# Fitting a minibinder to a response regulator

The surface this binder covers is a patch of methionine, isoleucine and leucine side chains along a helix, with a proline-containing loop beside it and charged residues around the rim. It belongs to a Methanomicrobiales response regulator with CheY-like receiver, AAA-type ATPase and DNA-binding domains.

The target sequence, which may be just one domain: MMRKIMLVEDDQPILDMMDILLRRIGYEPVLVPDVLDALERVKSDPPALILLDIMMTPMNGWEFLEKLRTEYNIRELPVILFTASPSVEERLALMKDPYLGVLQKPVSIPELKAGLEKFLGKPE

The starting minibinder, 66 residues long: MSLEERLRRLQSERLESNYELLQLLEAQVRELDPDDPDNEEFYEELIEKAEEEFERTREAIRRAAQ

The binder lays its second and third helices across the patch. Each variant below carries substitutions in the current lead, the best binder so far. All structures, and all gains, losses and ties in binding, are computed rather than measured.

## The second helix and the charged rim

Is the p.Glu20Arg + p.Gln23Glu variant predicted to bind more tightly than the starting design? No, predicted binding is weaker. The binder's Glu20 forms a salt bridge with target Lys105 but sits close to the target's acidic Glu9 and Asp11. Arginine pairs with Asp11 instead, while binder position 23 still rests on target Pro106. The exchange of salt bridges may be a poor one, though the new glutamate could also be responsible.

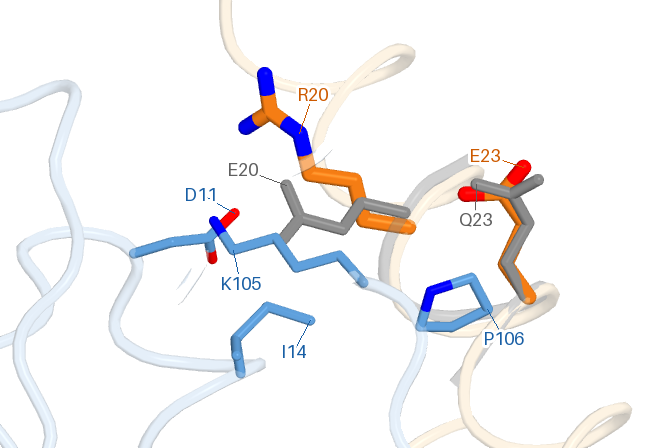
The p.Glu20Arg + p.Gln23Glu substitutions, with old side chains in gray, new ones in orange, and target Asp11, Ile14, Lys105 and Pro106 in blue. Only one of the repeated predictions is pictured each time, with dashes for its possible hydrogen bonds; a bond that most other predictions lack is treated as absent in the text.

Is p.Leu24Pro + p.Leu46Ile likely to make the binder stickier? No, it is predicted to be far less sticky. The binder's Leu24 normally nestles among target Ile14, Met17, Met18 and Val107, and its Leu46 meets target Met17, Ile20 and Leu21. The variant cannot be placed reliably on the target. Proline lacks the backbone hydrogen that a helix needs, so a distorted second helix is a plausible cause.

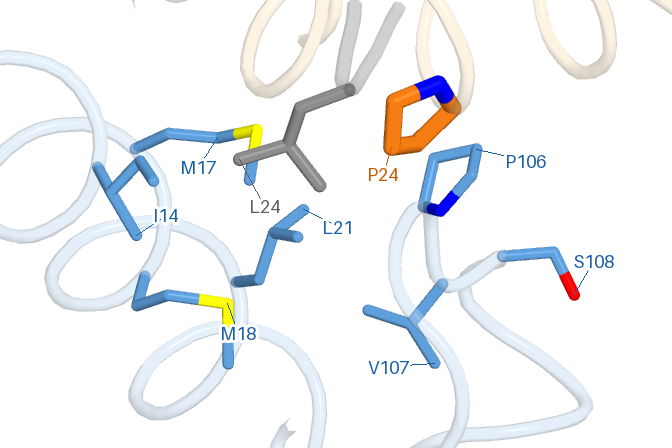
The p.Leu24Pro site, with target residues including Ile14, Met17, Met18 and Val107.

What verdict would you give p.Glu20Arg + p.Glu31Lys? Very unfavorable; computed binding falls sharply. In the current lead, Glu20 pairs with target Lys105 and Glu31 lies against target Ser108 and Pro110. With both charges reversed, no dependable bound arrangement emerges, so there are no new contacts to explain the loss.

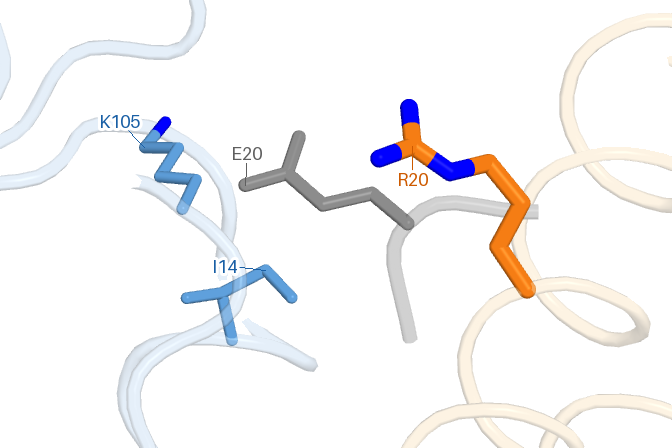
The p.Glu20Arg substitution, laid onto the earlier design's pose beside target Ile14 and Lys105.

Does p.Ser2Thr + p.Glu20Gly tighten binding? No, predicted binding is essentially unchanged. Binder position 2 has no lasting contact either way. Glycine gives up the bridge to target Lys105 and only grazes target Ile14, but it also removes a negative charge from beside the target's acids. These effects may cancel.

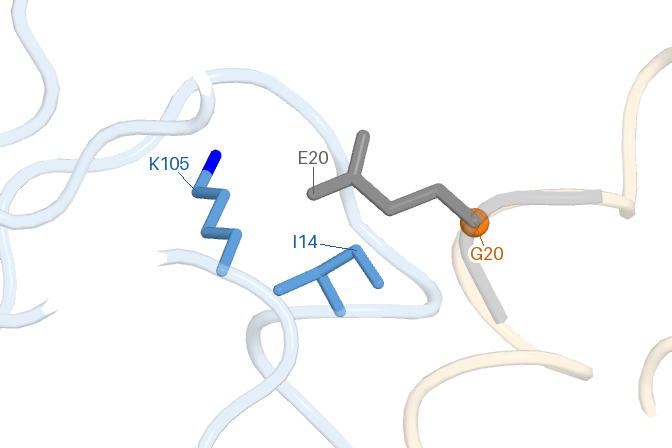
The p.Glu20Gly site beside target Ile14 and Lys105.

Would p.Leu21Phe + p.Leu24Pro make the binder stickier? No, it is expected to be much less sticky. The binder's Leu21 ordinarily covers target Pro13, Ile14 and Met17, next to its Leu24, and this variant finds no convincing fit. Both variants with proline at 24 fare badly, which points toward helix disruption, although neither tests proline alone. The starting design remains the current lead.

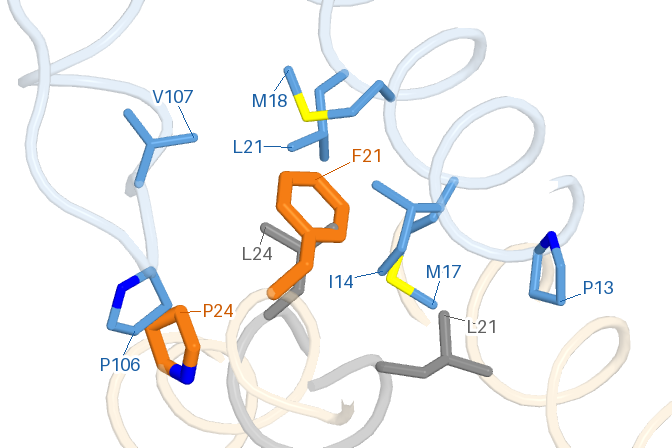
The p.Leu21Phe + p.Leu24Pro substitutions, laid onto the earlier design's pose near target Pro13, Ile14, Met17 and Met18.

## The turn between the helices and the patch beside it

How would you judge p.Leu32Phe + p.Asn39Asp? Favorable; predicted binding goes up. Early in the binder's third helix, Asn39 hydrogen-bonds to target Arg24, and the similarly sized but charged aspartate turns that into a salt bridge. This is an appealing explanation, though the binder's loop residue 32, with no steady target contact before or after, might help indirectly. Both substitutions are carried forward.

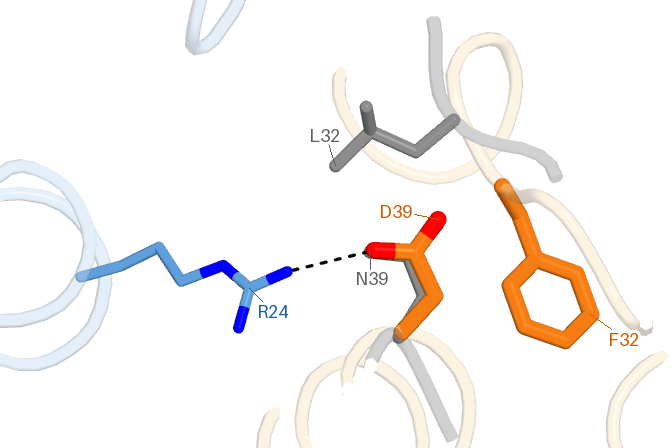
The p.Leu32Phe + p.Asn39Asp substitutions, with target Arg24.

Does the p.Leu21Glu + p.Glu45Gln variant bind more tightly than this new lead? No, modelled binding is weaker. Glutamate at binder position 21 still reaches target Pro13 and Met17, but both it and binder Leu24 lose target Ile14. Binder position 45 keeps its contact with target Ile20. A charge on the nonpolar patch seems the likelier problem.

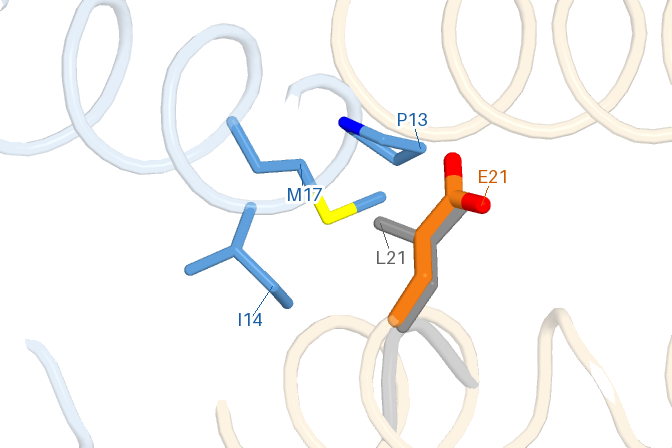
The p.Leu21Glu substitution against target Pro13, Ile14 and Met17.

Is p.Glu20Arg + p.Asp39Asn likely to add stickiness? No, the prediction is a less sticky binder. Arginine again takes target Asp11 in place of Lys105, and this time leaves target Ile14 too. Binder position 39 returns to a hydrogen bond with target Arg24. The binder's Asp36 picks up a salt bridge to that arginine, apparently without making up the difference.

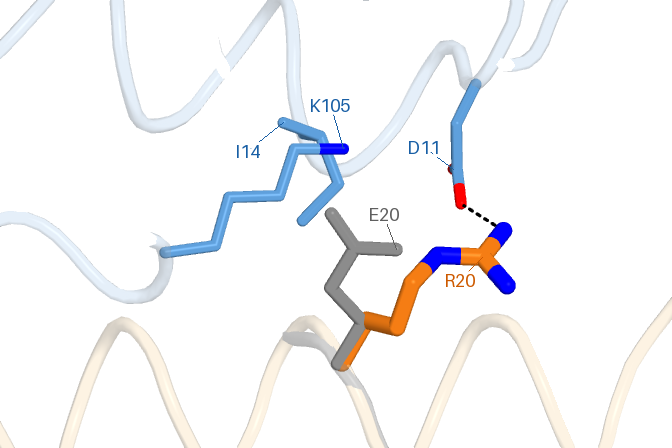
The p.Glu20Arg substitution near target Asp11, Ile14 and Lys105.

## The third helix and its neighbors

What is the verdict on p.Glu31Ser + p.Leu46Phe? Strongly unfavorable; predicted binding drops a long way. The short serine only brushes target Ser108 and Pro110. Phenylalanine keeps target Ile20 and Leu21 and adds Met17, but the binder's Leu21 and Leu24 both lose target Ile14. The bulky ring may be nudging the second helix out of place.

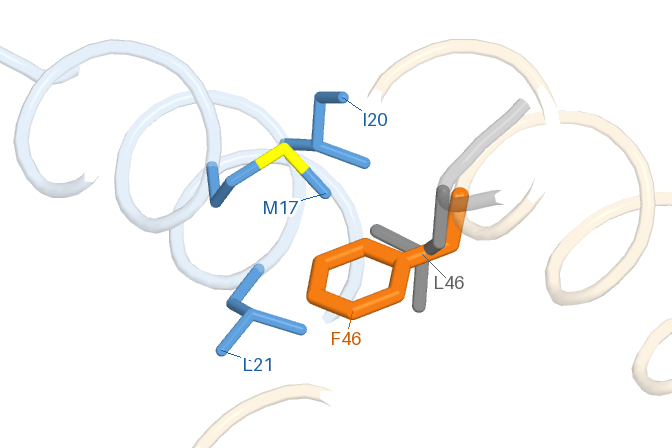
The p.Leu46Phe substitution against target Met17, Ile20 and Leu21.

Does p.Tyr19Glu + p.Tyr43Phe give tighter binding than the current lead? Yes, it is predicted to bind more tightly. Neither binder position touches the target steadily, before or after, so the contacts do not explain the gain. An effect on the binder's own fold or overall charge is possible. Both substitutions join the current lead.

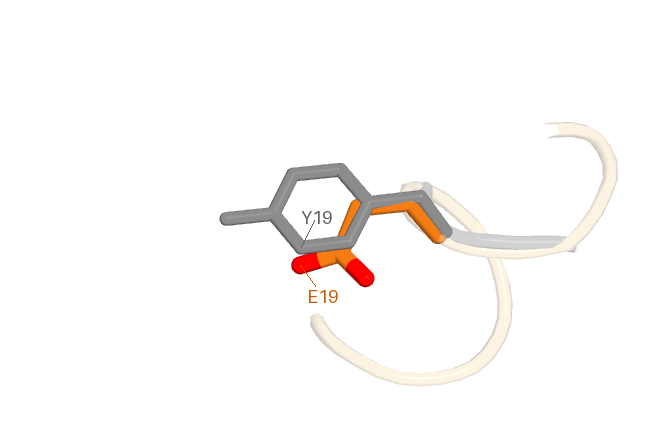
The p.Tyr19Glu site, with no target residue close enough to draw.

Should p.Ser2Thr + p.Leu46Glu make the binder stickier? No, it comes out far less sticky in the prediction. The binder's Leu46 sits against target Ile20 and Leu21, whereas glutamate merely skims target Met17 and Ile20. Binder position 2 still makes no lasting contact, and its threonine also appears in a neutral variant. The probable cost is replacing nonpolar packing with a charge that prefers water.

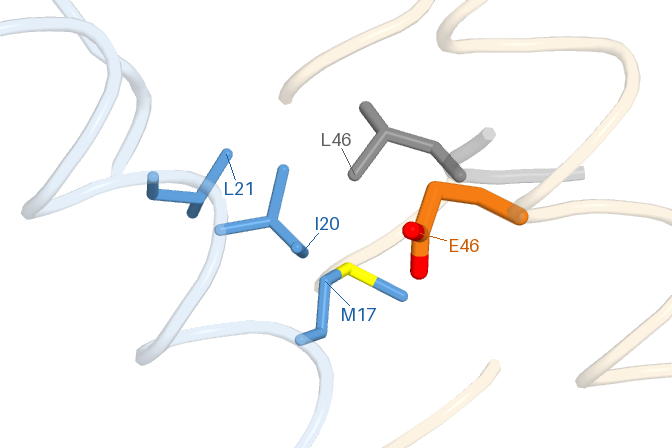
The p.Leu46Glu substitution near target Met17, Ile20 and Leu21.

How would you rate p.Glu20Gln + p.Phe42Tyr? Unfavorable; computed binding goes down. Glutamine holds target Lys105 by a hydrogen bond instead of a salt bridge, and loses target Ile14. Tyrosine keeps the ring's contacts with target Ile20, Leu21, Arg24 and Ile109. Since glycine is tolerated at binder position 20, the added hydroxyl in a largely nonpolar site may be the trouble, but the two effects are not separated.

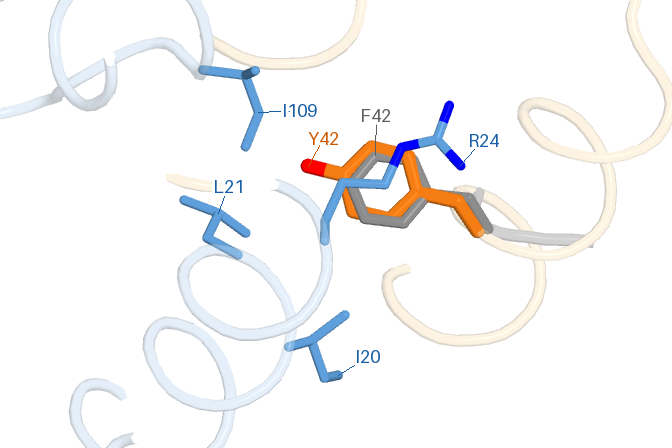
The p.Phe42Tyr substitution among target Ile20, Leu21, Arg24 and Ile109.

## Where both helices meet the target

Does the p.Leu21Val + p.Leu46Ile variant bind more tightly? No, modelled binding is about the same, and the current lead stays. Valine loses target Pro13 and Ile14, isoleucine loses target Ile20 and Leu21, and both lean on target Met17. These positions seem to tolerate some repacking when the side chains remain aliphatic.

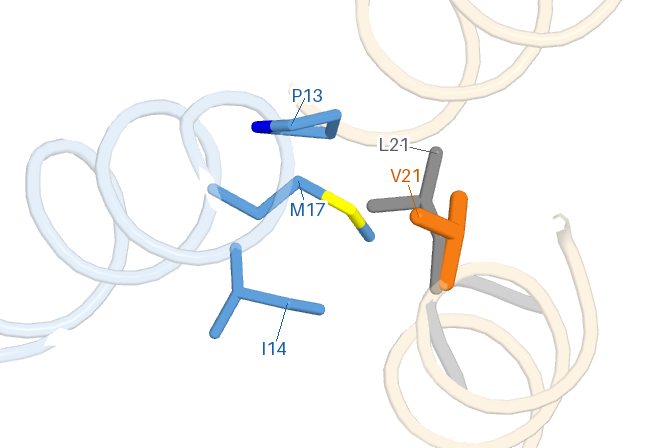
The p.Leu21Val substitution near target Pro13, Ile14 and Met17.

Is p.Leu24Met + p.Ala27Phe likely to give a stickier binder? No, it is predicted to be much less sticky. Methionine trades target Val107 for Pro106. Where the binder's small Ala27 meets only Pro106, phenylalanine spreads along the target loop to Val107 and Ser108. Meanwhile, binder Gln23 loses Pro106 and binder Leu21 loses target Ile14, suggesting that the extra bulk unseats the helix.

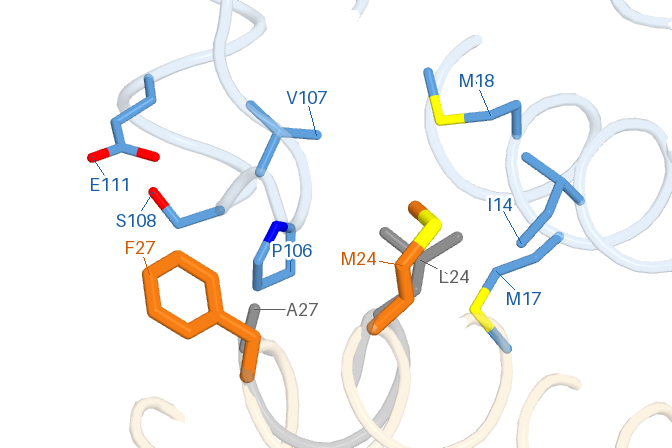
The p.Leu24Met + p.Ala27Phe substitutions, with target residues including Ile14, Met17, Met18, Pro106, Val107 and Ser108.

What verdict does p.Phe42Gln + p.Lys49Asn earn? Very unfavorable; predicted binding falls steeply. Glutamine keeps target Arg24 but loses the ring's contacts with target Ile20, Leu21 and Ile109, and the salt bridge from binder Asp39 disappears too. Binder position 49 still touches target Ile20, so the missing ring is the likelier cause.

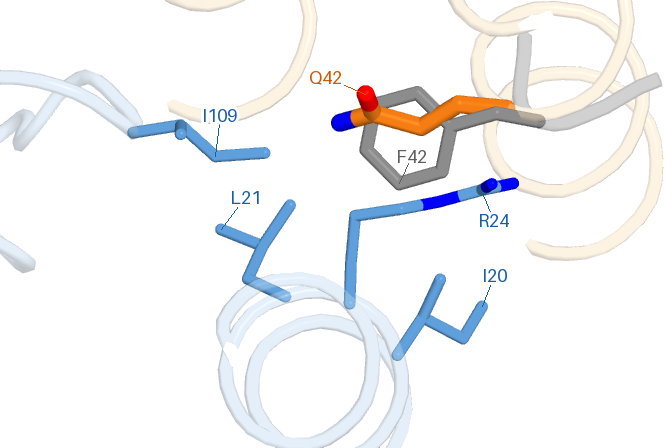
The p.Phe42Gln substitution with target Ile20, Leu21, Arg24 and Ile109.

Does p.Glu45Asp + p.Ala50Arg tighten the binder's hold? No, computed binding is far weaker. In the current lead, Glu45 rests on target Ile20 and Ala50 just reaches target Met17. The variant has no trustworthy placement, so any explanation is tentative: arginine may crowd the interface, and aspartate suits a helix less well than glutamate.

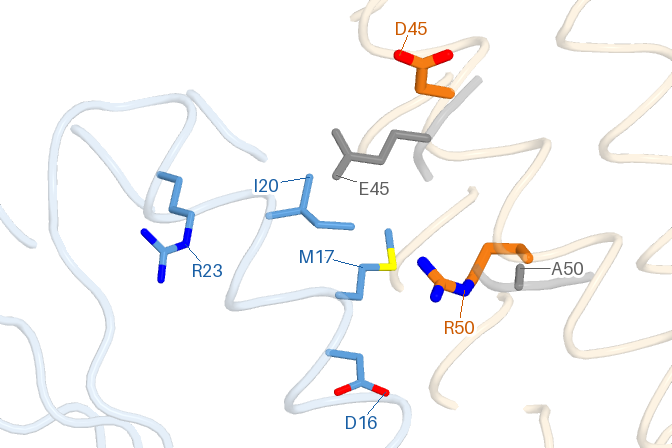
The p.Glu45Asp + p.Ala50Arg substitutions, with target Asp16, Met17, Ile20 and Arg23.

## The whole interface

The best design overall carries p.Tyr19Glu + p.Leu32Phe + p.Asn39Asp + p.Tyr43Phe and is predicted to bind far better than the start.

Its sequence: MSLEERLRRLQSERLESNEELLQLLEAQVREFDPDDPDDEEFFEELIEKAEEEFERTREAIRRAAQ

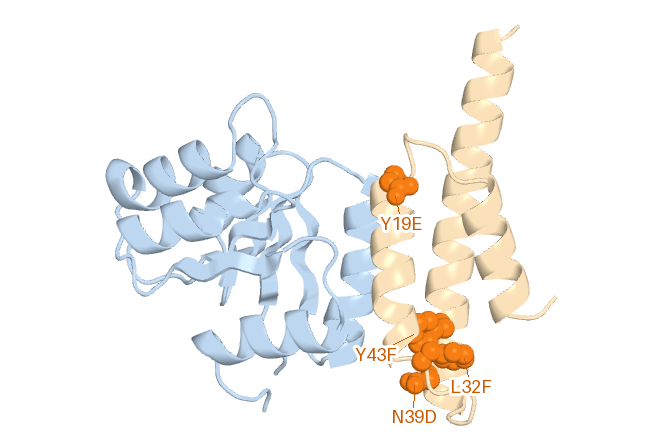
The final complex, with the target in pale blue, the binder in pale orange and the side chains that differ from the start as orange spheres.

The predictions favor a nonpolar center on the binder. Its Leu21, Leu24 and Leu25 cover the area around target Ile14 and Met17, while its Phe42 and Leu46 cover target Ile20 and Leu21. Binder positions 21 and 46 accept valine and isoleucine together, and phenylalanine fares best of the residues tried at 42.

Around that center, the favored binder has an aspartate at 39 facing target Arg24 and small side chains at 27 and 50. Its Gln28, never varied, hydrogen-bonds to the backbone of target Val107 and Ile109. Its Glu20 bridges to target Lys105, although glycine there appears to do about as well.

Because the substitutions come in pairs, the warnings are inferences. On the binder, the predictions argue against proline at 24, arginine at 20, a negative charge at 21 or 46, a polar replacement for Phe42, and extra bulk at 27, 46 or 50.